# Designing a nanobody against a tRNA-binding domain

The starting design is a 122-residue nanobody that sits across loops, strands and a helical patch of the tRNA-binding domain of the phenylalanine–tRNA ligase beta subunit from Parasynechococcus marenigrum. All structures and binding effects described here are computed, not measured.

Target sequence: SARAKGVVVGFVKDREKHPNADKLSVCQVDIGSEESIQIVCGAKNVRAGLHVPVAMVGAELPAVNLTIKSGELRGVSSNGMICSLSELGLATESDGIAELDALTDELPALGAPVA

Starting nanobody sequence: EVQLVESGGGLVQPGRSLTLSCAASGFTVSDYFMGWYRQAPGKQRELVALIFDSYIIYADSVKGRFTISRDNAKNSIYLQMNSLRPEDTALYYCAKNDGEGGLFSPGGADYWGQGTQVTVSS

Modelled complex:
């Protein structure tokens, strides 16, 4: 069976409301690289301080039949995706993005693969 | 009251085209992610296409063949399905997505239509 590819551990450094869309957040996410990546996220549980699965641009998510691309949502760029468990194929249903802090006592390093 | 009404399904031969329509009431379609999902017998419901403003996503299996669009004046979304294949056979659902369960999985949708059947068979 196909597994998700290009999904890494990230840390939400900053979360602000989207200036042009009431239900979206603009997040700065650290994946262990020199610069954070900006991701627009629609989950109500996203907040600064979370460790989350981040699908980078080019990531393959077979559970939802998608390859992640960069995009622009109402004038704000998004260069990745913060994933739920269902999007990773790890659950049939999810309530928002996966909060890795709640799922494991032993978090991998930022940028490490999430399998 | 939120309502989503799909139409346009049918029985067609492989290689043919269909256009699905979804008329929405009780909310403004441009304020939300709107999507087409499908469910084949014995399979889980899967995303086909999603639209929000100018942001459009397609499932890898339908890219280049299907086109989602929105008509704000009619408060409707559409799915143009070209080059239909037997594996596209499914019940197609229109959905309003509030983003809370993940944008691309069925768990992110909070309202669904009843669905319109598309059958592609020789």
């Amino acid at each position: 069976s196909a597994r998700a590819k290009g999904v890494v551990v990230g840390f939400v450094k900053d979360r602000e409301k989207h200036p042009n869309a009431d239900k979206l957040s603009v997040c700065q996410v650290d994946i262990g690289s020199e610069e954070s990546i900006q991701i627009v996220c629609g989950a109500k549980n996203v907040r600064a301080g979370l460790h989350v699965p981040v699908a980078m641009v080019g990531a393959e998510l077979p559970a939802v039949n998608l390859t992640i691309k960069s995009g622009e949502l109402r004038g704000v760029s998004s260069n990745g995706m913060i994933c739920s468990l269902s999007e990773l194929g790890l659950a049939t249903e999810s309530d928002g993005i996966a909060e890795l802090d709640a799922l494991t006592d032993e978090l991998p390093a930022l940028g490490a693969p999430v399998a | 009251e939120v309502q989503l009404v799909e139409s346009g399904g049918g029985l067609v031969q492989p290689g043919r085209s269909l256009t699905l329509s979804c008329a929405a009431s009780g909310f403004t379609v441009s304020d939300y992610f709107m999507g087409w999902y499908r469910q084949a017998p014995g399979k889980q419901r899967e995303l086909v296409a999603l639209i929000f403003d100018s942001y459009i996503i397609y499932a890898d299996s339908v890219k280049g063949r299907f086109t989602i669009s929105r008509d704000n004046a009619k408060n409707s979304i559409y799915l143009q399905m070209n080059s239909l294949r037997p594996e596209d056979t499914a019940l197609y659902y229109c959905a309003k997505n509030d983003g809370e369960g993940g944008l691309f999985s069925p768990g992110g949708a909070d309202y669904w239509g009843q669905g319109t059947q598309v059958t592609v068979s020789s």

Residues are numbered sequentially along each chain, not by an antibody scheme. In the binder's first two complementarity-determining regions (CDR1 and CDR2), Phe33, Phe52, Asp53 and Tyr55 cover a patch around target Leu24, Leu73 and Arg74. Framework residues Asp60 and Ser61 hydrogen-bond to the target strand bearing Asn65. In CDR3, Glu100 forms a salt bridge with target Lys44, Phe104 rests against target Val64, Leu66 and Met81, and Ser105 hydrogen-bonds to target Ser86.

Every mutation is in the binder. Each variant is built from and compared with the baseline, the best design so far.

1. The Gly101Arg variant is predicted to bind more strongly than the starting design. The CDR3 glycine only grazes the target, whereas arginine reaches out to lie against target Asp95. A long, positive side chain plausibly suits this acidic loop, although no salt bridge is seen. Binder Tyr32 loses its contact with target Lys23. Arg101 enters the baseline.

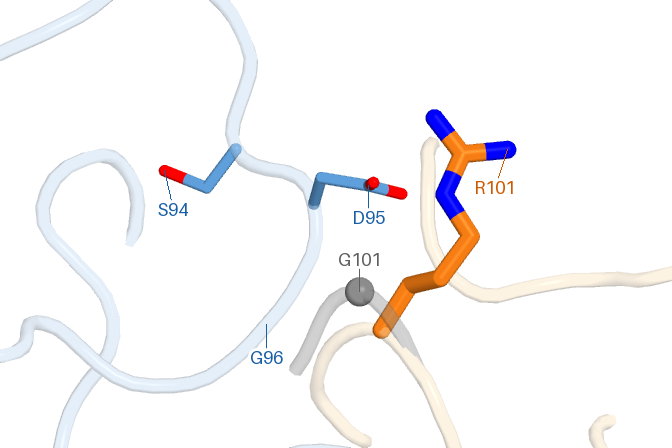
Gly101Arg beside target Ser94, Asp95 and Gly96, with the old residue in gray, the new side chain in orange and target residues in blue. Throughout, dashed lines are the polar contacts of just the one model drawn; a bond that most other predictions lack is treated as absent in the text.

2. With Asp31Gln+Asp53Lys+Gly99Asn+Glu100Leu in place, the binder is predicted to underperform the baseline by far, and no reliable pose emerges. In the baseline, binder Asp31 forms a salt bridge with target Arg74, and binder Asp53 lies against the same arginine. Neutralizing one acid and reversing the other's charge probably disfavors this site, but the CDR3 mutations beside target Ala43 and Lys44 may also contribute. None is kept.

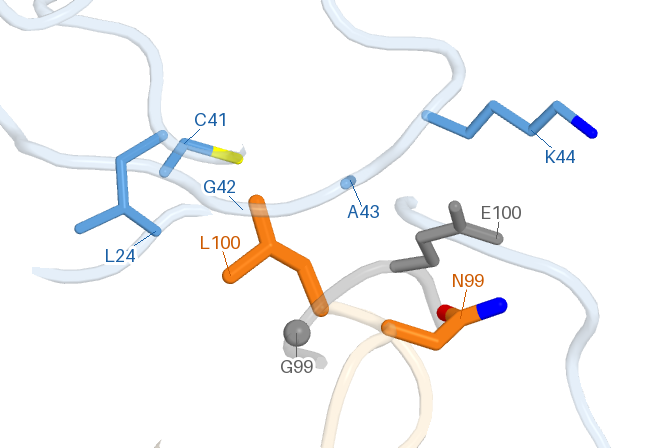
Glu100Leu and Gly99Asn, overlaid on the earlier pose, near target Leu24, Ala43 and Lys44.

3. The predicted affinity conferred by Asp98Asn+Gly107Asp exceeds that of the baseline. Binder residue 98 gives up its contact with target Lys23. Residue 107, previously without a stable partner, now hydrogen-bonds to target Ser86 and the target Ser94 backbone, and touches target Glu93. A carboxylate accepts hydrogen bonds well, which could explain the gain, though neither mutation is tested alone. Both are carried forward.

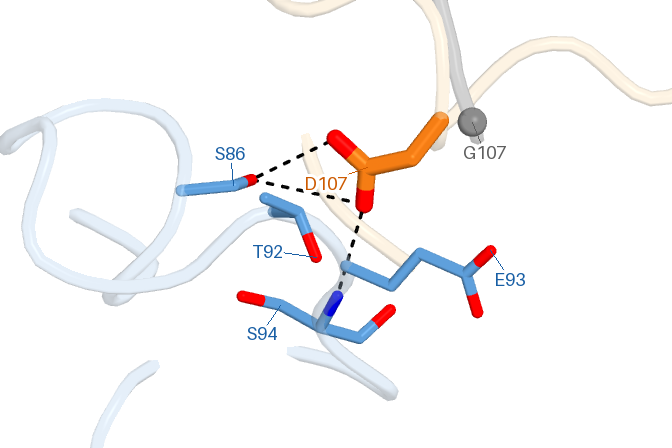
Gly107Asp with target Ser86, Glu93 and Ser94.

4. With Arg101Gly+Phe104Leu in place, predicted binding falls sharply. Glycine exchanges the contact with target Asp95 for a backbone hydrogen bond to target Ser84. Leucine still meets target Leu66 and Met81 but no longer reaches Val64. It may fill this hydrophobic patch less well than an aromatic ring, although losing the arginine probably costs something too. The baseline is unchanged.

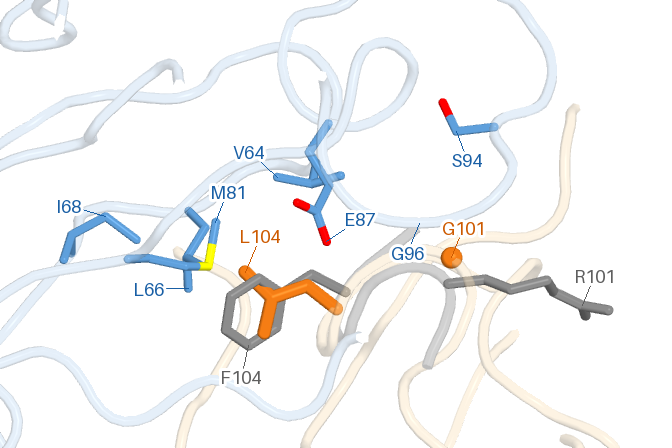
Phe104Leu and Arg101Gly among target Val64, Leu66, Met81 and Ser94.

5. For Arg101Gly+Asp107Leu, modelled binding is far weaker than the baseline's. The contact with target Asp95 disappears, and leucine's nonpolar side chain cannot replace the hydrogen bonds to target Ser86 and Ser94. Binder Gly99 also loses its bond to target Ala43, and binder Phe104 its contacts with target Val64 and Glu87, suggesting that much of CDR3 is unsettled. Both mutations are discarded.

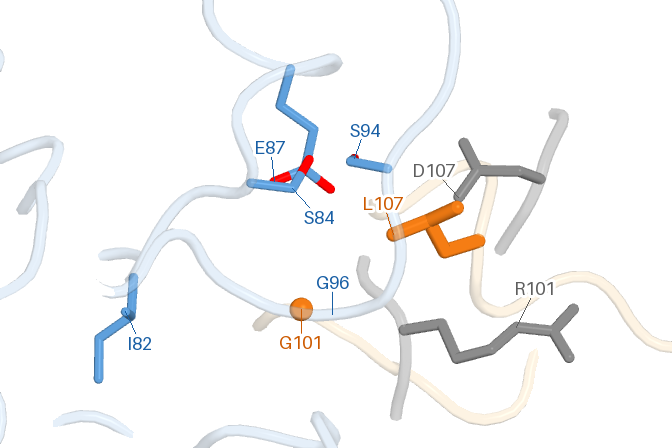
Asp107Leu and Arg101Gly near target Ser84, Glu87 and Ser94, with the earlier binder overlaid on the new pose.

6. With Ala59Ile in place, the binder roughly matches the baseline in predicted binding. Either CDR2 side chain rests against target Asn65, and the larger one finds no new partner. The site appears to tolerate this extra bulk without rewarding it, and the baseline retains alanine.

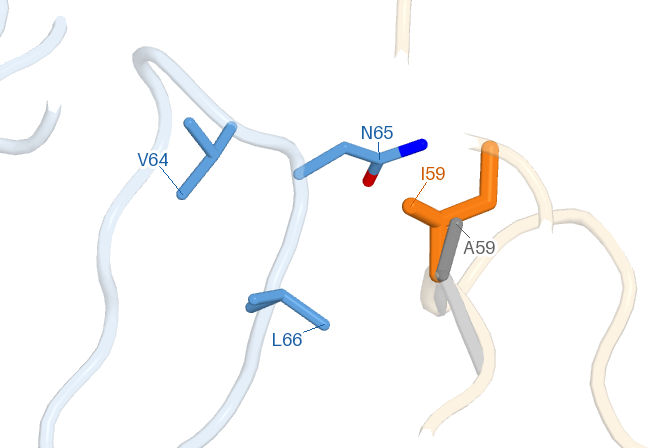
Ala59Ile beside target Val64, Asn65 and Leu66.

7. The computed affinity with Gly99Pro trails that of the baseline. Glycine makes a backbone hydrogen bond with target Ala43; proline, which has no amide hydrogen, instead nestles against target Leu24 and Gly42. Binder Arg101 also loses contact with target Asp95. In this setting, the new packing apparently fails to repay those losses, and glycine stays.

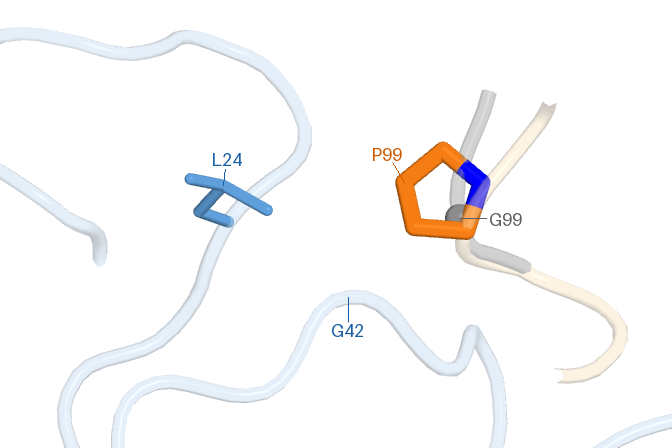
Gly99Pro with target Leu24 and Gly42.

8. With Ser30Gln+Ala59Ile+Gly99Pro+Glu100Asp in place, predicted binding rises. The shorter acid at binder position 100 trades a salt bridge with target Lys44 for a hydrogen bond to that residue's backbone, and makes a backbone bond with target Gly96. Binder Pro99 lies against target Gly42, while positions 30 and 59 keep their contacts. Elsewhere, binder Asp53 gains a salt bridge with target Arg74, and binder Arg101 leaves target Asp95 and bonds through its backbone to target Ser86. One possible cost is that binder Asp107 sits near the like charge of target Glu93. Since proline alone is unfavorable, its effect may depend on its neighbors, or the other mutations may outweigh it. All four enter the baseline.

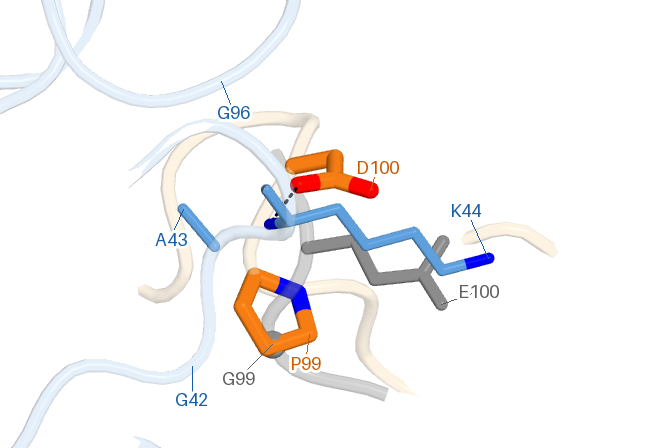
Glu100Asp and Gly99Pro with target Gly42, Ala43, Lys44 and Gly96.

9. The Asp53Met+Ser105Asn variant is predicted to bind far more weakly than the baseline and cannot be placed with confidence. Methionine cannot maintain the salt bridge to target Arg74, and asparagine may be too large to reproduce serine's hydrogen bond to target Ser86. Either change could be responsible, and neither is retained.

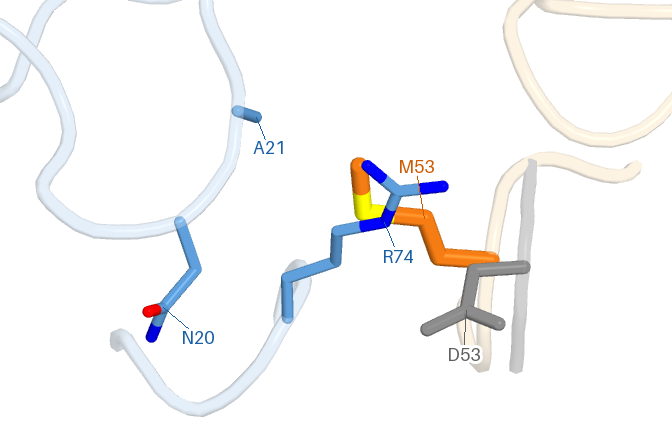
Asp53Met, overlaid on the earlier pose, near target Asn20, Ala21 and Arg74.

10. Carrying Phe52Asp+Ile59Ala+Asp100Glu+Phe104Leu, the binder is expected to fall well short of the baseline. Binder Asp52 forms a salt bridge with target Arg74, but the ring's packing against target Leu24 is gone, and binder Asp31 loses its own bridge to that arginine. Binder Glu100 lacks the hydrogen bonds to target Lys44 and Gly96, whereas Leu104 still reaches the hydrophobic patch. The new charge pair thus seems merely to replace an old one while other contacts are sacrificed. The baseline stands.

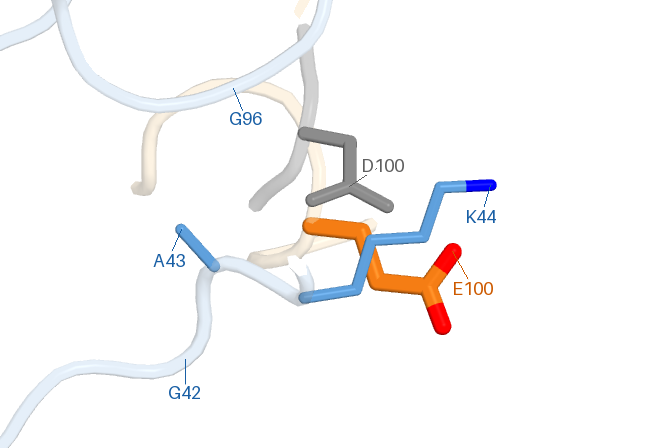
Asp100Glu beside target Gly42, Ala43, Lys44 and Gly96.

11. The predicted affinity conferred by Ile59Tyr lies far below the baseline's. Tyrosine still touches target Asn65, so the local contact does not explain the drop. Farther away, binder Asp53 loses its salt bridge to target Arg74 and binder Ser105 its hydrogen bond to target Ser86, although binder Asp100 gains a bridge to target Lys44. The bulky ring may shift how the whole nanobody sits. Isoleucine stays.

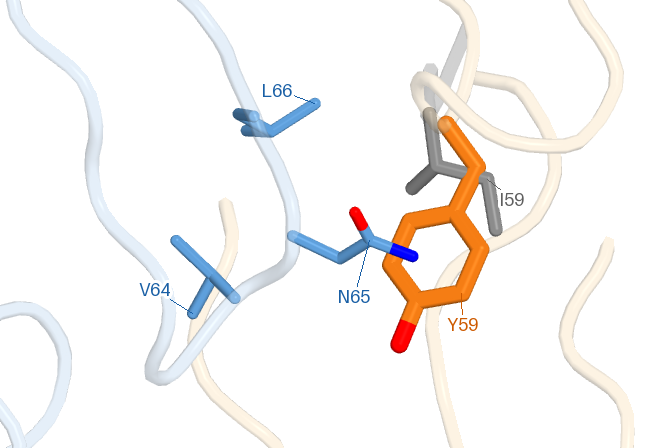
Ile59Tyr beside target Val64, Asn65 and Leu66.

12. With Asp31Trp+Ile56Gln+Ile57Trp+Phe104Met in place, computed binding drops steeply, leaving no dependable pose. The variant removes an acid paired with target Arg74 and the ring that covers target Val64, Leu66 and Met81. The two CDR2 isoleucines only brush the target near Lys69, though a tryptophan there could cause crowding. These effects cannot be separated, and the variant is set aside.

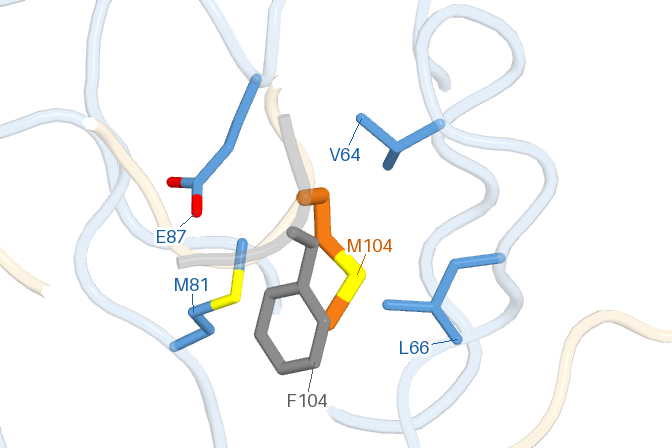
Phe104Met, overlaid on the earlier pose, among target Val64, Leu66, Met81 and Glu87.

13. For Tyr32Asp+Tyr55Phe+Ile59Thr+Gly102Tyr, predicted binding is much weaker than the baseline's, and the pose is uncertain. Binder Gly102 lies close to target Ser84, Ser86 and Glu87, so tyrosine may lack room or distort the loop. The other mutations alter residues facing target Lys23, Leu73 and Asn65 and may share the blame. None is carried forward.

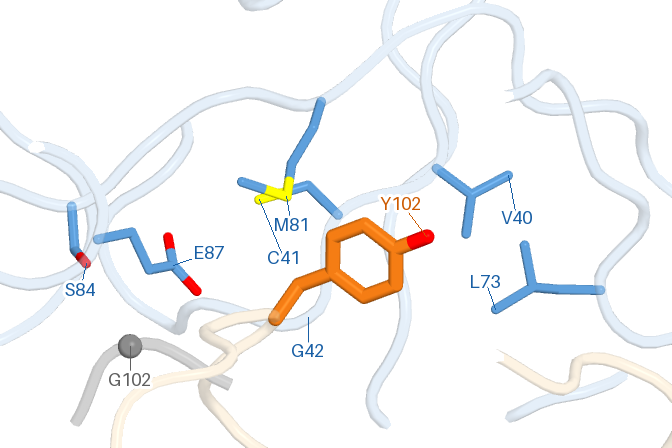
Gly102Tyr, overlaid on the earlier pose, near target Gly42, Met81, Ser84 and Glu87.

14. With Phe52Tyr+Tyr55Phe+Ile59Val+Phe104Met, the binder is predicted to underperform the baseline greatly. Each exchange is fairly conservative, yet together they leave no trustworthy pose from which to read contacts. A hydroxyl added near target Leu24 and Arg74, or a flexible chain replacing the ring against target Met81, might spoil the fit. The baseline is kept.

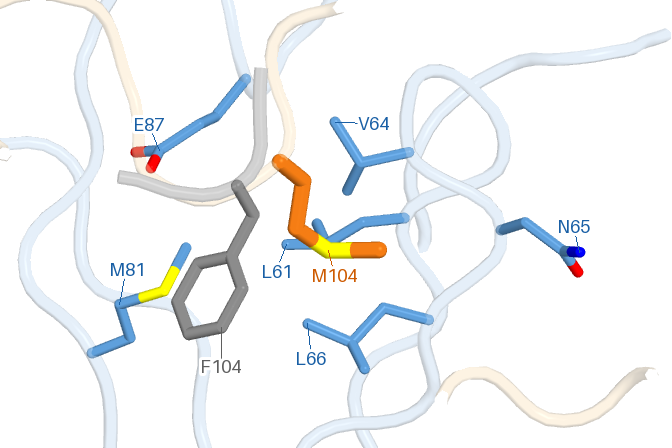
Phe104Met, overlaid on the earlier pose, near target Leu61, Val64, Leu66 and Met81.

15. The modelled affinity with Asp31Glu+Asp53Glu+Ser105Thr+Pro106Thr trails the baseline's by a wide margin, and no convincing pose is found. Both acids facing target Arg74 keep their charge, so their length may matter as well. Alternatively, adding a methyl group beside target Ser86 and removing a rigid proline may disturb CDR3. The mutations are dropped.

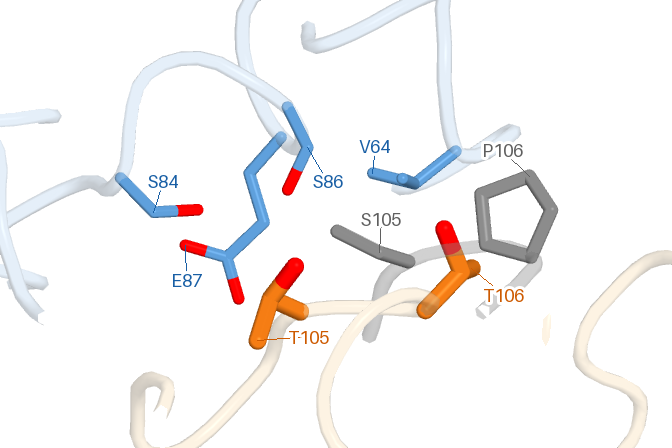
Ser105Thr and Pro106Thr, overlaid on the earlier pose, near target Val64, Ser86 and Glu87.

16. With Phe104Tyr+Asp107Pro in place, predicted binding falls a long way. Tyrosine preserves the contacts with target Val64, Leu66 and Met81, and proline removes the like-charge pairing with target Glu93, but binder Arg101 loses its backbone bond to target Ser86. These contacts hardly explain so large a drop. Burying a hydroxyl or constraining the loop backbone are possible causes. Neither mutation is adopted.

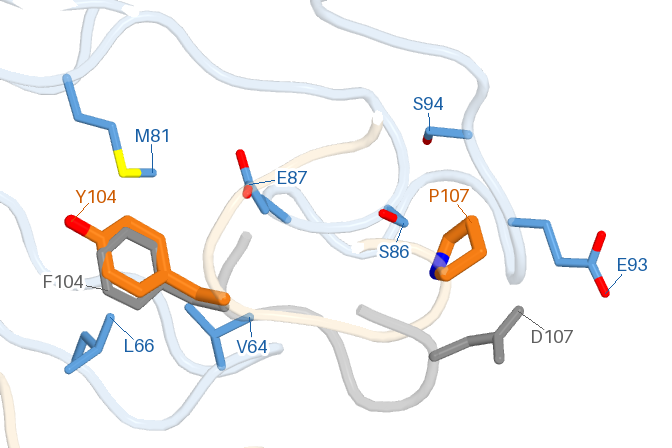
Phe104Tyr and Asp107Pro with target Val64, Leu66, Met81, Ser86 and Glu93.

The best design overall is variant 8, which is predicted to bind far better than the start and has a confidently modelled interface. It carries Ser30Gln+Ala59Ile+Asp98Asn+Gly99Pro+Glu100Asp+Gly101Arg+Gly107Asp.

Final nanobody sequence: EVQLVESGGGLVQPGRSLTLSCAASGFTVQDYFMGWYRQAPGKQRELVALIFDSYIIYIDSVKGRFTISRDNAKNSIYLQMNSLRPEDTALYYCAKNNPDRGLFSPDGADYWGQGTQVTVSS

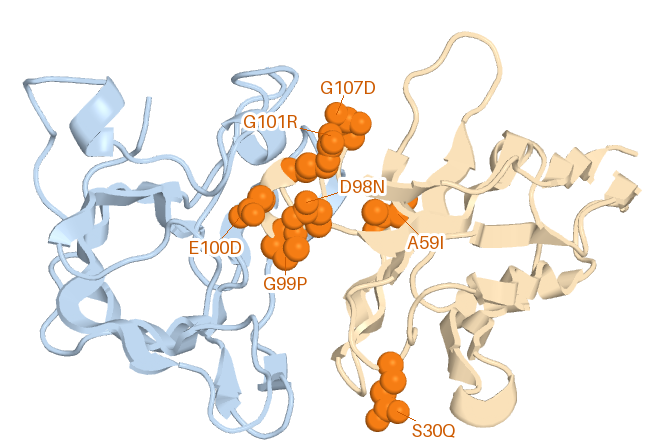
The whole final complex, with the target in pale blue, the binder in pale orange and side chains that differ from the start as orange spheres.

Against this target, the predictions favor aromatic packing flanked by short polar side chains. Binder Phe104 covers target Val64, Leu66 and Met81, while binder Phe33, Phe52 and Tyr55 cover target Leu24 and Leu73. Aspartates at binder positions 31 and 53 pair with target Arg74. Binder Asp60 and Ser61 hydrogen-bond along the target's Asn65 strand, and binder Ser105 to target Ser86. In CDR3, arginine is favored over glycine at 101, the only gain traced to a single mutation. Asp107, and Pro99 with Asp100, are favored within the combinations that introduced them.

The predictions argue directly against tyrosine at binder position 59 and against introducing Pro99 alone. They also disfavor every variant that replaces binder Asp31, Phe52, Asp53, Tyr55, Gly102, Phe104 or Ser105, even with a similar residue. Those replacements always come with other mutations, so their individual costs are unknown, but the cautious choice is to preserve both the shape and the chemistry of these residues.